Interviewer: The target is the bacterial endolytic peptidoglycan transglycosylase RlpA: MRLILLTLLSLTLTACSTFGPGSSDEGLASYYGSRHHGKKTASGEPFNQYALTAAHRTLPFGSKVRVTNLRNNKSVVVRINDRGPHVRKRIIDLSFQAAKDLDMLHDGVAPVRLQPLN

The starting nanobody, numbered sequentially along its chain: QVQLQESGGGLVQAGGSLRLSCVASGRTFNIAMMVWFRQAPGKERKFVAAIRGSNGFYAESVKGRFTISRDNAKNTVHLQMNSLKPEDTAVYYCHSVEKKSKKDYWGKGTQVTVSS

Backbone model:
């Protein structure tokens, strides 16, 4: 009986991971400058610009998120380990390595879609 | 050093069309991307569309209905909005981001109202 209740709860959590069209899961990404390397993130982990990590305002630390660059359809999976960006024109700040893998270093920003992975 | 001015907003019936324009002036050669955002009352600004060179990119909610384009001779970006829905009602903002420095600029916005 209690096992059925836990199963229903996990199904609702899975449904909540899907972003709809026009939600905050679409927007502009930027990336950290090299001067941030080694500095403490909001999770307490030192920022490593060569790791596949990102800052997000609300997603839990440790969350895995697929980031798709809408310009070129390249994707990368990042782990959330920091908070921000606090300006609403950006929805995610990527590590240098994640931005390089998305081919967005030259522009400095990219239009992206975020998809949490569960 | 970049100024952005939107125009073309207004009131339109559902299913109708509008064309927004954004004129950029100043030092525009360093712009990486021109972007449209929109903000409904009481909501956050949300991404609508972006253009880099001649290639447009769209939020899923507007894909197939909206088209972004650029007239480089006039430093103007257009947003053609077709099959408008009441949920498209918002202030539409033009936004630009400089390469490398990531400095950004905003227009003052233009109101779009879609009545049912």
């Amino acid at each position: 009986m209690r096992l059925i209740l836990l199963t229903l709860l996990s199904l609702t959590l899975t449904a909540c991971s899907t972003f709809g069209p026009g939600s905050s899961d679409e927007g502009l990404a930027s990336y950290y400058g090299s001067r941030h390397h080694g500095k403490k993130t909001a999770s307490g982990e030192p920022f490593n610009q060569y790791a596949l990590t990102a800052a997000h305002r609300t997603l839990p630390f440790g969350s895995k998120v697929r980031v798709t660059n809408l310009r070129n359809n390249k994707s990368v999976v990042v782990r959330i380990n920091d908070r921000g960006p606090h300006v609403r024109k950006r929805i995610i700040d990527l590590s240098f390595q994640a931005a390089k893998d998305l081919d967005m270093l030259h522009d400095g920003v990219a239009p992206v879609r975020l998809q949490p992975l569960n | 050093q970049v100024q952005l001015q939107e125009s073309g907003g207004g009131l339109v019936q559902a299913g109708g069309s509008l064309r927004l324009s954004c004129v950029a002036s100043g030092r525009t050669f360093n712009i990486a991307m021109m972007v449209w955002f929109r903000q409904a009352p009481g909501k956050e600004r949300k991404f609508v569309a972006a253009i880099r060179g001649s290639n447009g990119f769209y939020a899923e909610s507007v894909k197939g209905r909206f088209t972004i384009s650029r007239d480089n001779a006039k430093n103007t970006v257009h947003l053609q909005m077709n099959s408008l829905k009441p949920e498209d009602t918002a202030v539409y903002y033009c936004h630009s981001v400089e390469k490398k420095s990531k400095k950004d600029y905003w227009g003052k916005g233009t109101q779009v109202t879609v009545s049912s």

Designer: All structures and binding effects here are computed predictions, not measurements.

Interviewer: The first step is A32P/K99V. Binder A32, in CDR1, rests against target D107, while K99, in CDR3, grazes target H106 and D107. What's the predicted verdict?

Designer: Unfavorable: weaker binding. P32 has no steady contact, V99 only grazes H106, and binder M33 loses target V109. Either substitution could be responsible.

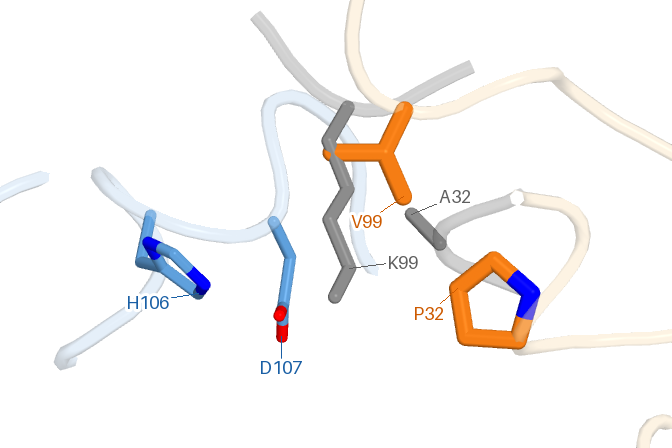
A32P/K99V near target H106 and D107, with old side chains gray, new ones orange and target residues blue. These views use one predicted model apiece and draw its polar contacts as dashes; a bond that most other predictions lack is treated as absent in the text.

Interviewer: Binder F57, in CDR2, lies against target L70, R71 and P111. Is F57R predicted to bind more strongly or weakly?

Designer: Far more weakly, with no reliable placement on the target. A positive charge probably suits neither the nonpolar patch nor the nearby R71.

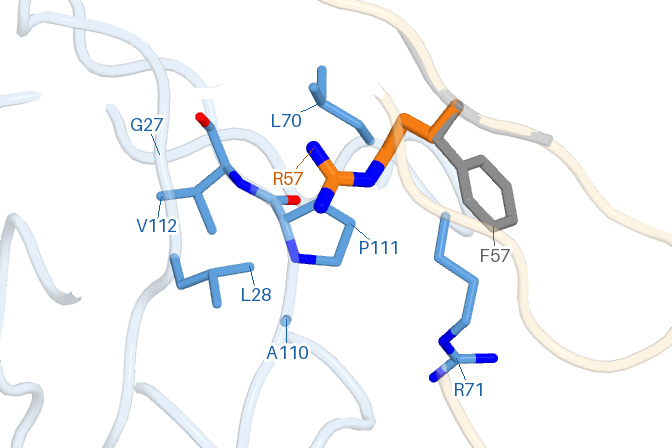
F57R laid onto the parent's pose, near target L70, R71 and P111.

Interviewer: Back to the alanine against target D107. Is binding expected to be less tight after A32V?

Designer: No, tighter. V32 keeps that contact, and its extra bulk may seat the loop better. Binder R45 gains target K89 and F47 gains L28, though M33 loses V109. In CDR3, S101 hydrogen-bonds to the target's R88 backbone, and D104 shifts from K89 to R88 and R90. The A32V variant becomes the parent sequence.

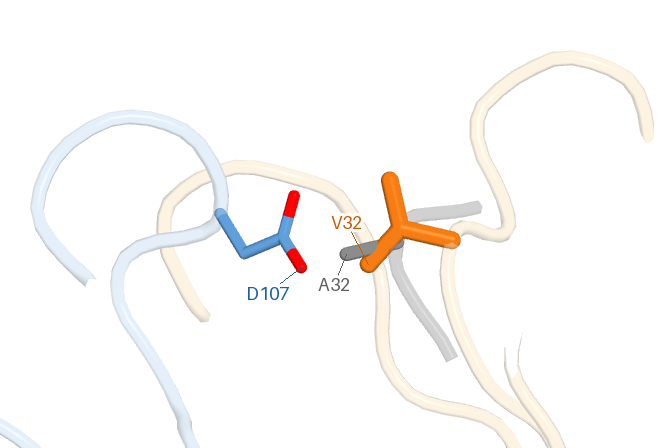
A32V beside target D107.

Interviewer: Binder D104 now forms salt bridges with target R88 and R90. Would D104E make a poorer binder in the model?

Designer: Yes, a poorer one. Glutamate pairs with K89 and R90 instead, and S101 loses its bond to R88. The charge is unchanged, so the added length probably fits this basic loop less well.

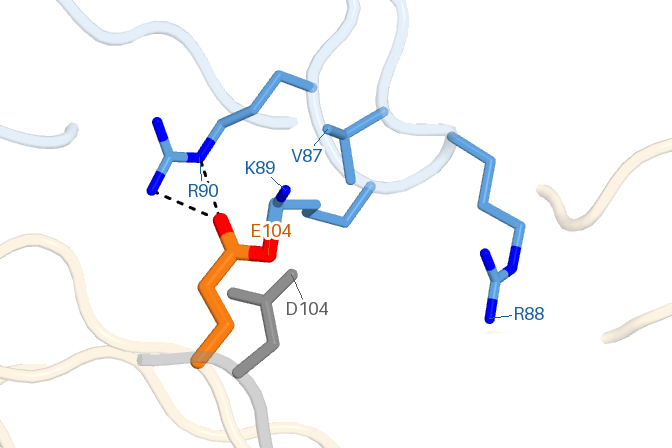
D104E with target R88, K89 and R90.

Interviewer: What's the computed verdict on V32G, at the binder's contact with target D107?

Designer: Strongly unfavorable: much weaker binding. Glycine makes no steady contact, and the gains at binder R45 and F47 disappear. Valine outdoes alanine and glycine, which suggests that some nonpolar bulk steadies this loop.

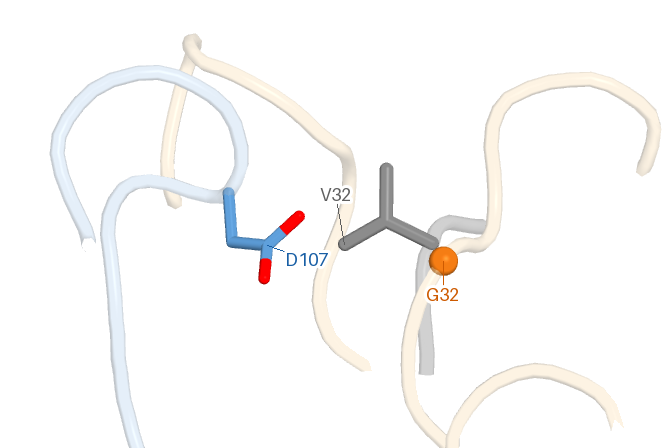
V32G beside target D107.

Interviewer: F57I replaces the binder's ring against target L70, R71 and P111. Stronger or weaker, by prediction?

Designer: Neither; about equal. Isoleucine reaches the same residues, so aromaticity seems dispensable. The parent keeps F57.

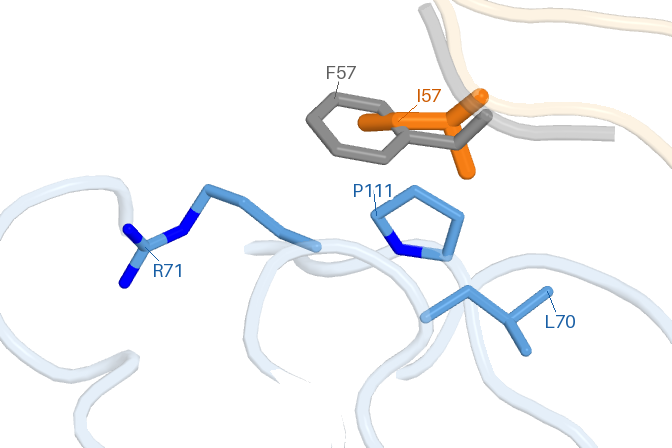
F57I with target L70, R71 and P111.

Interviewer: Next is A59I/K99S. Binder A59, in CDR2, brushes target E26, and K99 now touches and hydrogen-bonds to target H106. Is the modeled hold less tight?

Designer: Yes, much less. I59 presses against E26 and S99 bonds to the H106 backbone, but binder F47 loses E26 and K100 loses its backbone bond with target D107. Crowding at 59 or shortening at 99 could be the cause.

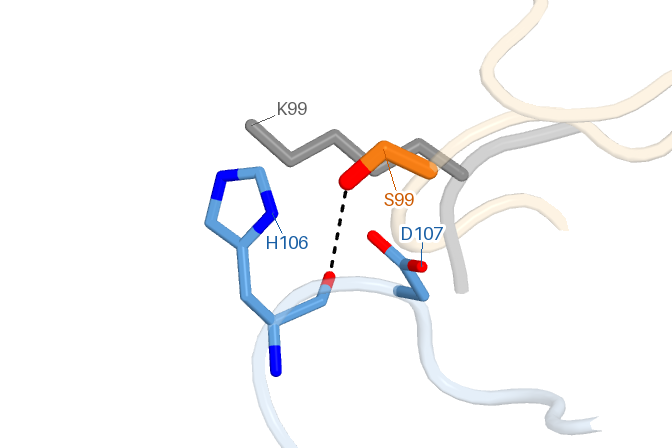
K99S near target H106 and D107.

Interviewer: Binder V35, in CDR1, contacts target L28. R52, in CDR2, lies against target R71 and forms a salt bridge with D107. Would V35I/R52G be a poorer binder, as predicted?

Designer: Yes, far poorer, and the model cannot settle on a complex. Glycine cannot make the salt bridge and isoleucine may crowd L28, but their effects can't be separated.

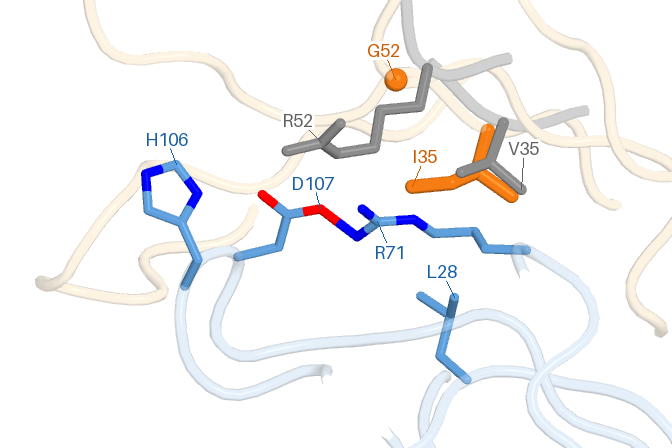
V35I/R52G with target L28, R71 and D107.

Interviewer: And the predicted verdict on F57L, again facing target L70, R71 and P111?

Designer: Unfavorable: weaker binding. Leucine keeps R71 and P111 but misses L70. Since isoleucine reaches L70 and holds its own, shape seems to matter along with nonpolar character.

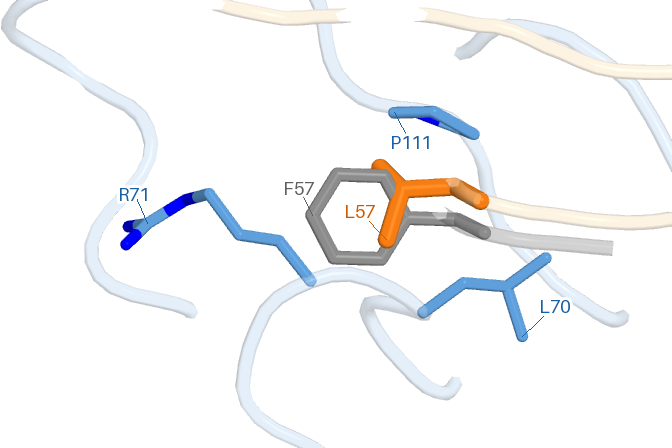
F57L with target L70, R71 and P111.

Interviewer: Binder K102, in CDR3, has a backbone hydrogen bond with target R88. Is K102L expected to be stronger or weaker?

Designer: Weaker. L102 has no steady contact, and binder S101 and D104 also lose contacts with R88. Leucine may change how the loop sits.

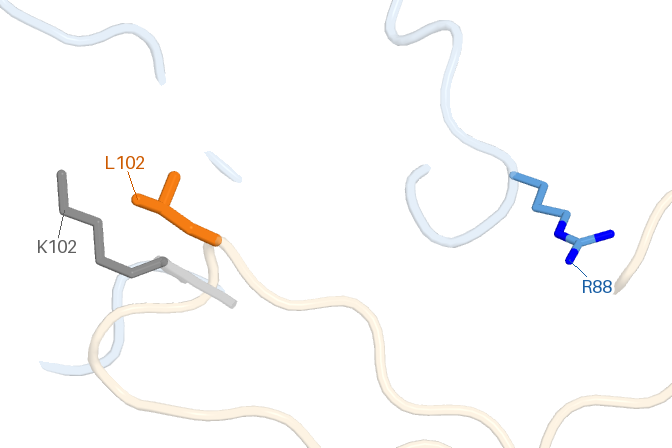
K102L near target R88.

Interviewer: D104V changes the binder's partner for target R88 and R90. Is the predicted grip less tight?

Designer: Yes, far less, with no dependable bound arrangement. Valine cannot form salt bridges, which likely leaves those arginines without a partner.

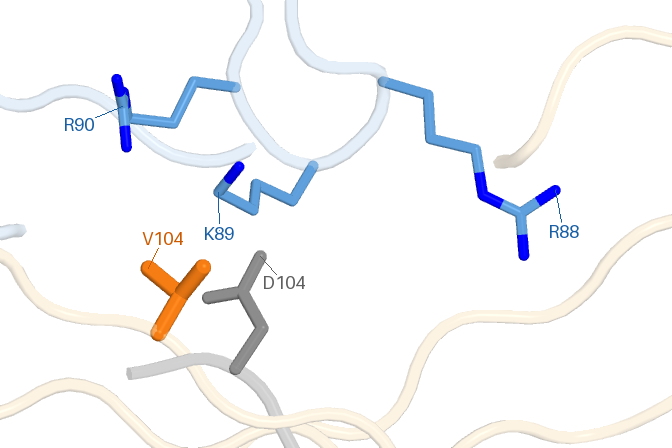
D104V with target R88, K89 and R90.

Interviewer: Suppose R52Y replaces the binder arginine that pairs with target D107 and sits near R71. Does the model give a poorer binder?

Designer: Yes, a poorer one. Tyrosine touches both and hydrogen-bonds to D107, but the salt bridge is gone. That pairing apparently outweighs any repulsion from R71.

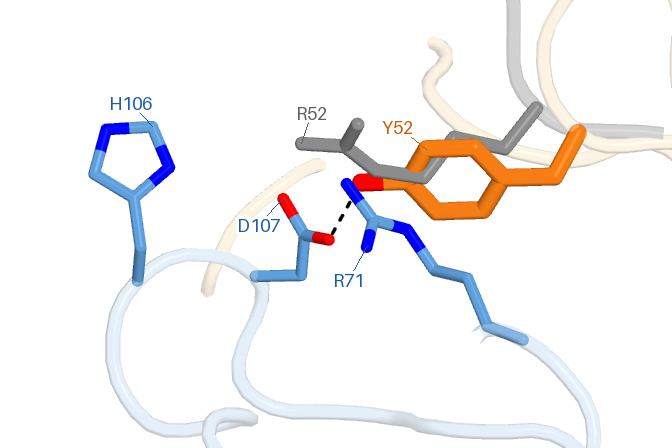
R52Y with target R71 and D107.

Interviewer: Now K100D/D104E. Binder K100, in CDR3, bonds to the backbones of target L105 and D107, while D104 pairs with R88 and R90. What's the computed verdict?

Designer: Unfavorable: weaker binding. D100 keeps only the D107 backbone bond, and E104 pairs only with R90. D104E is unfavorable alone, so K100D's share is unclear.

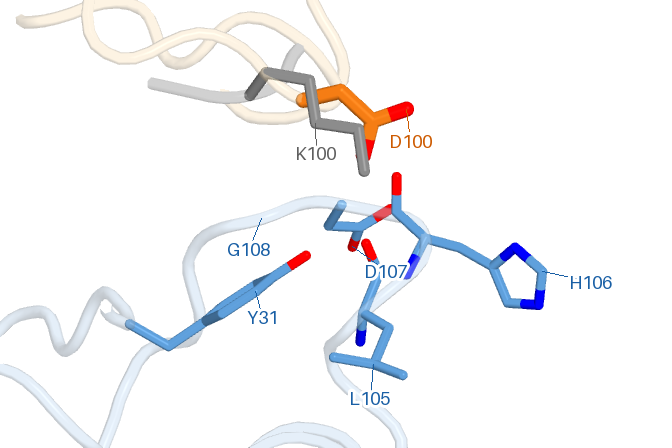
K100D near target L105 and D107.

Interviewer: Consider M33L/K103Y. Binder M33, in CDR1, touches target P111, and K103, in CDR3, skims target R88. Stronger or weaker in the prediction?

Designer: Stronger. L33 reaches V109 as well as P111, while Y103 still only skims R88. Binder S101 gains a backbone bond with target D107 and contact with G108. Leucine may fill the nonpolar patch better, though neither substitution appears alone. Both join A32V in the parent sequence.

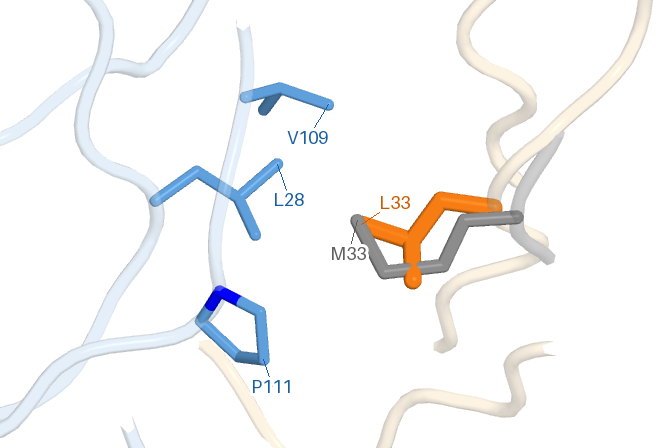
M33L with target L28, V109 and P111.

Interviewer: In CDR3, binder V97 contacts target V109, and K100 bonds backbone to backbone with D107. Is V97L/K100T expected to bind less tightly?

Designer: Yes, far less, and its position on the target is uncertain. Leucine could crowd V109, or threonine could reshape the loop.

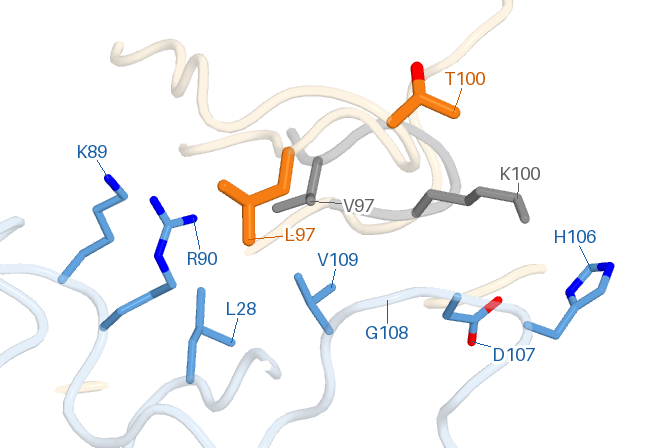
V97L/K100T near target D107 and V109.

Interviewer: Binder D104 still pairs with target R88 and R90. Would D104P be a poorer binder in the model?

Designer: Yes, much poorer, with no credible complex. Proline removes the charge, as valine does, and may also distort the backbone.

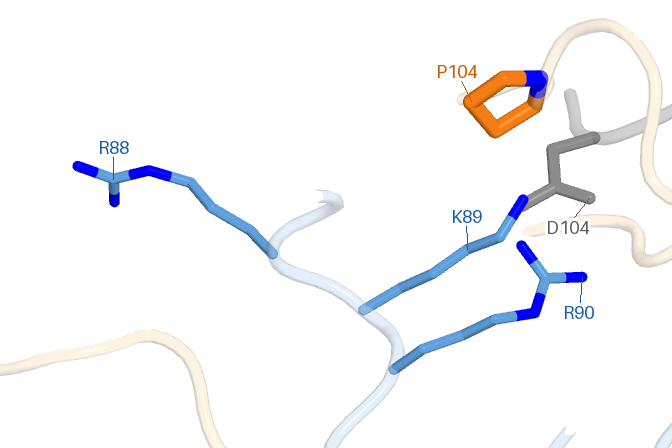
D104P with target R88, K89 and R90.

Interviewer: What's the predicted verdict on A59Y, where the binder's alanine brushes target E26?

Designer: Strongly unfavorable: much weaker binding, without a trustworthy docked structure. There is probably too little room for a ring, which also fits the step containing A59I.

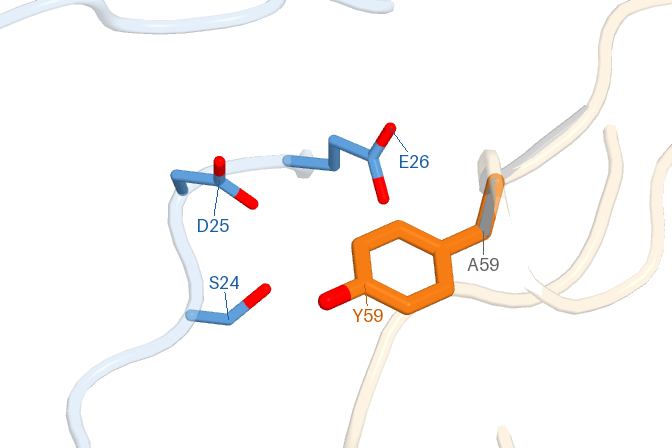
A59Y laid onto the parent's pose, near target S24, D25 and E26.

Interviewer: Which design is best overall?

Designer: A32V/M33L/K103Y, which has a confidently modeled interface and is predicted to bind far better than the start: QVQLQESGGGLVQAGGSLRLSCVASGRTFNIVLMVWFRQAPGKERKFVAAIRGSNGFYAESVKGRFTISRDNAKNTVHLQMNSLKPEDTAVYYCHSVEKKSKYDYWGKGTQVTVSS

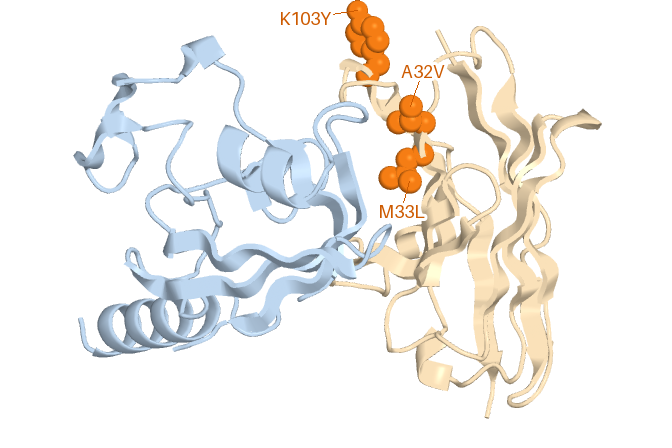
The final complex, with the target pale blue, the binder pale orange and side chains differing from the start as orange spheres.

Interviewer: What does this target want from a binder?

Designer: The predictions favor nonpolar side chains over target L28, L70, V109 and P111. These come from binder L33, V35, V97, framework F37 and F47, and phenylalanine or isoleucine at 57. Valine is favored at 32, against target D107.

Around that patch, they favor opposite charges: binder R52 with target D107, and the short D104 with R88 and R90. Binder E60 also pairs with target R113, and K100 and S101 make backbone bonds with D107, though none of these is probed alone.

They argue against glycine at 32, tyrosine at 52, arginine or leucine at 57, bulk at 59, leucine at 102, and lengthening or neutralizing the aspartate at 104.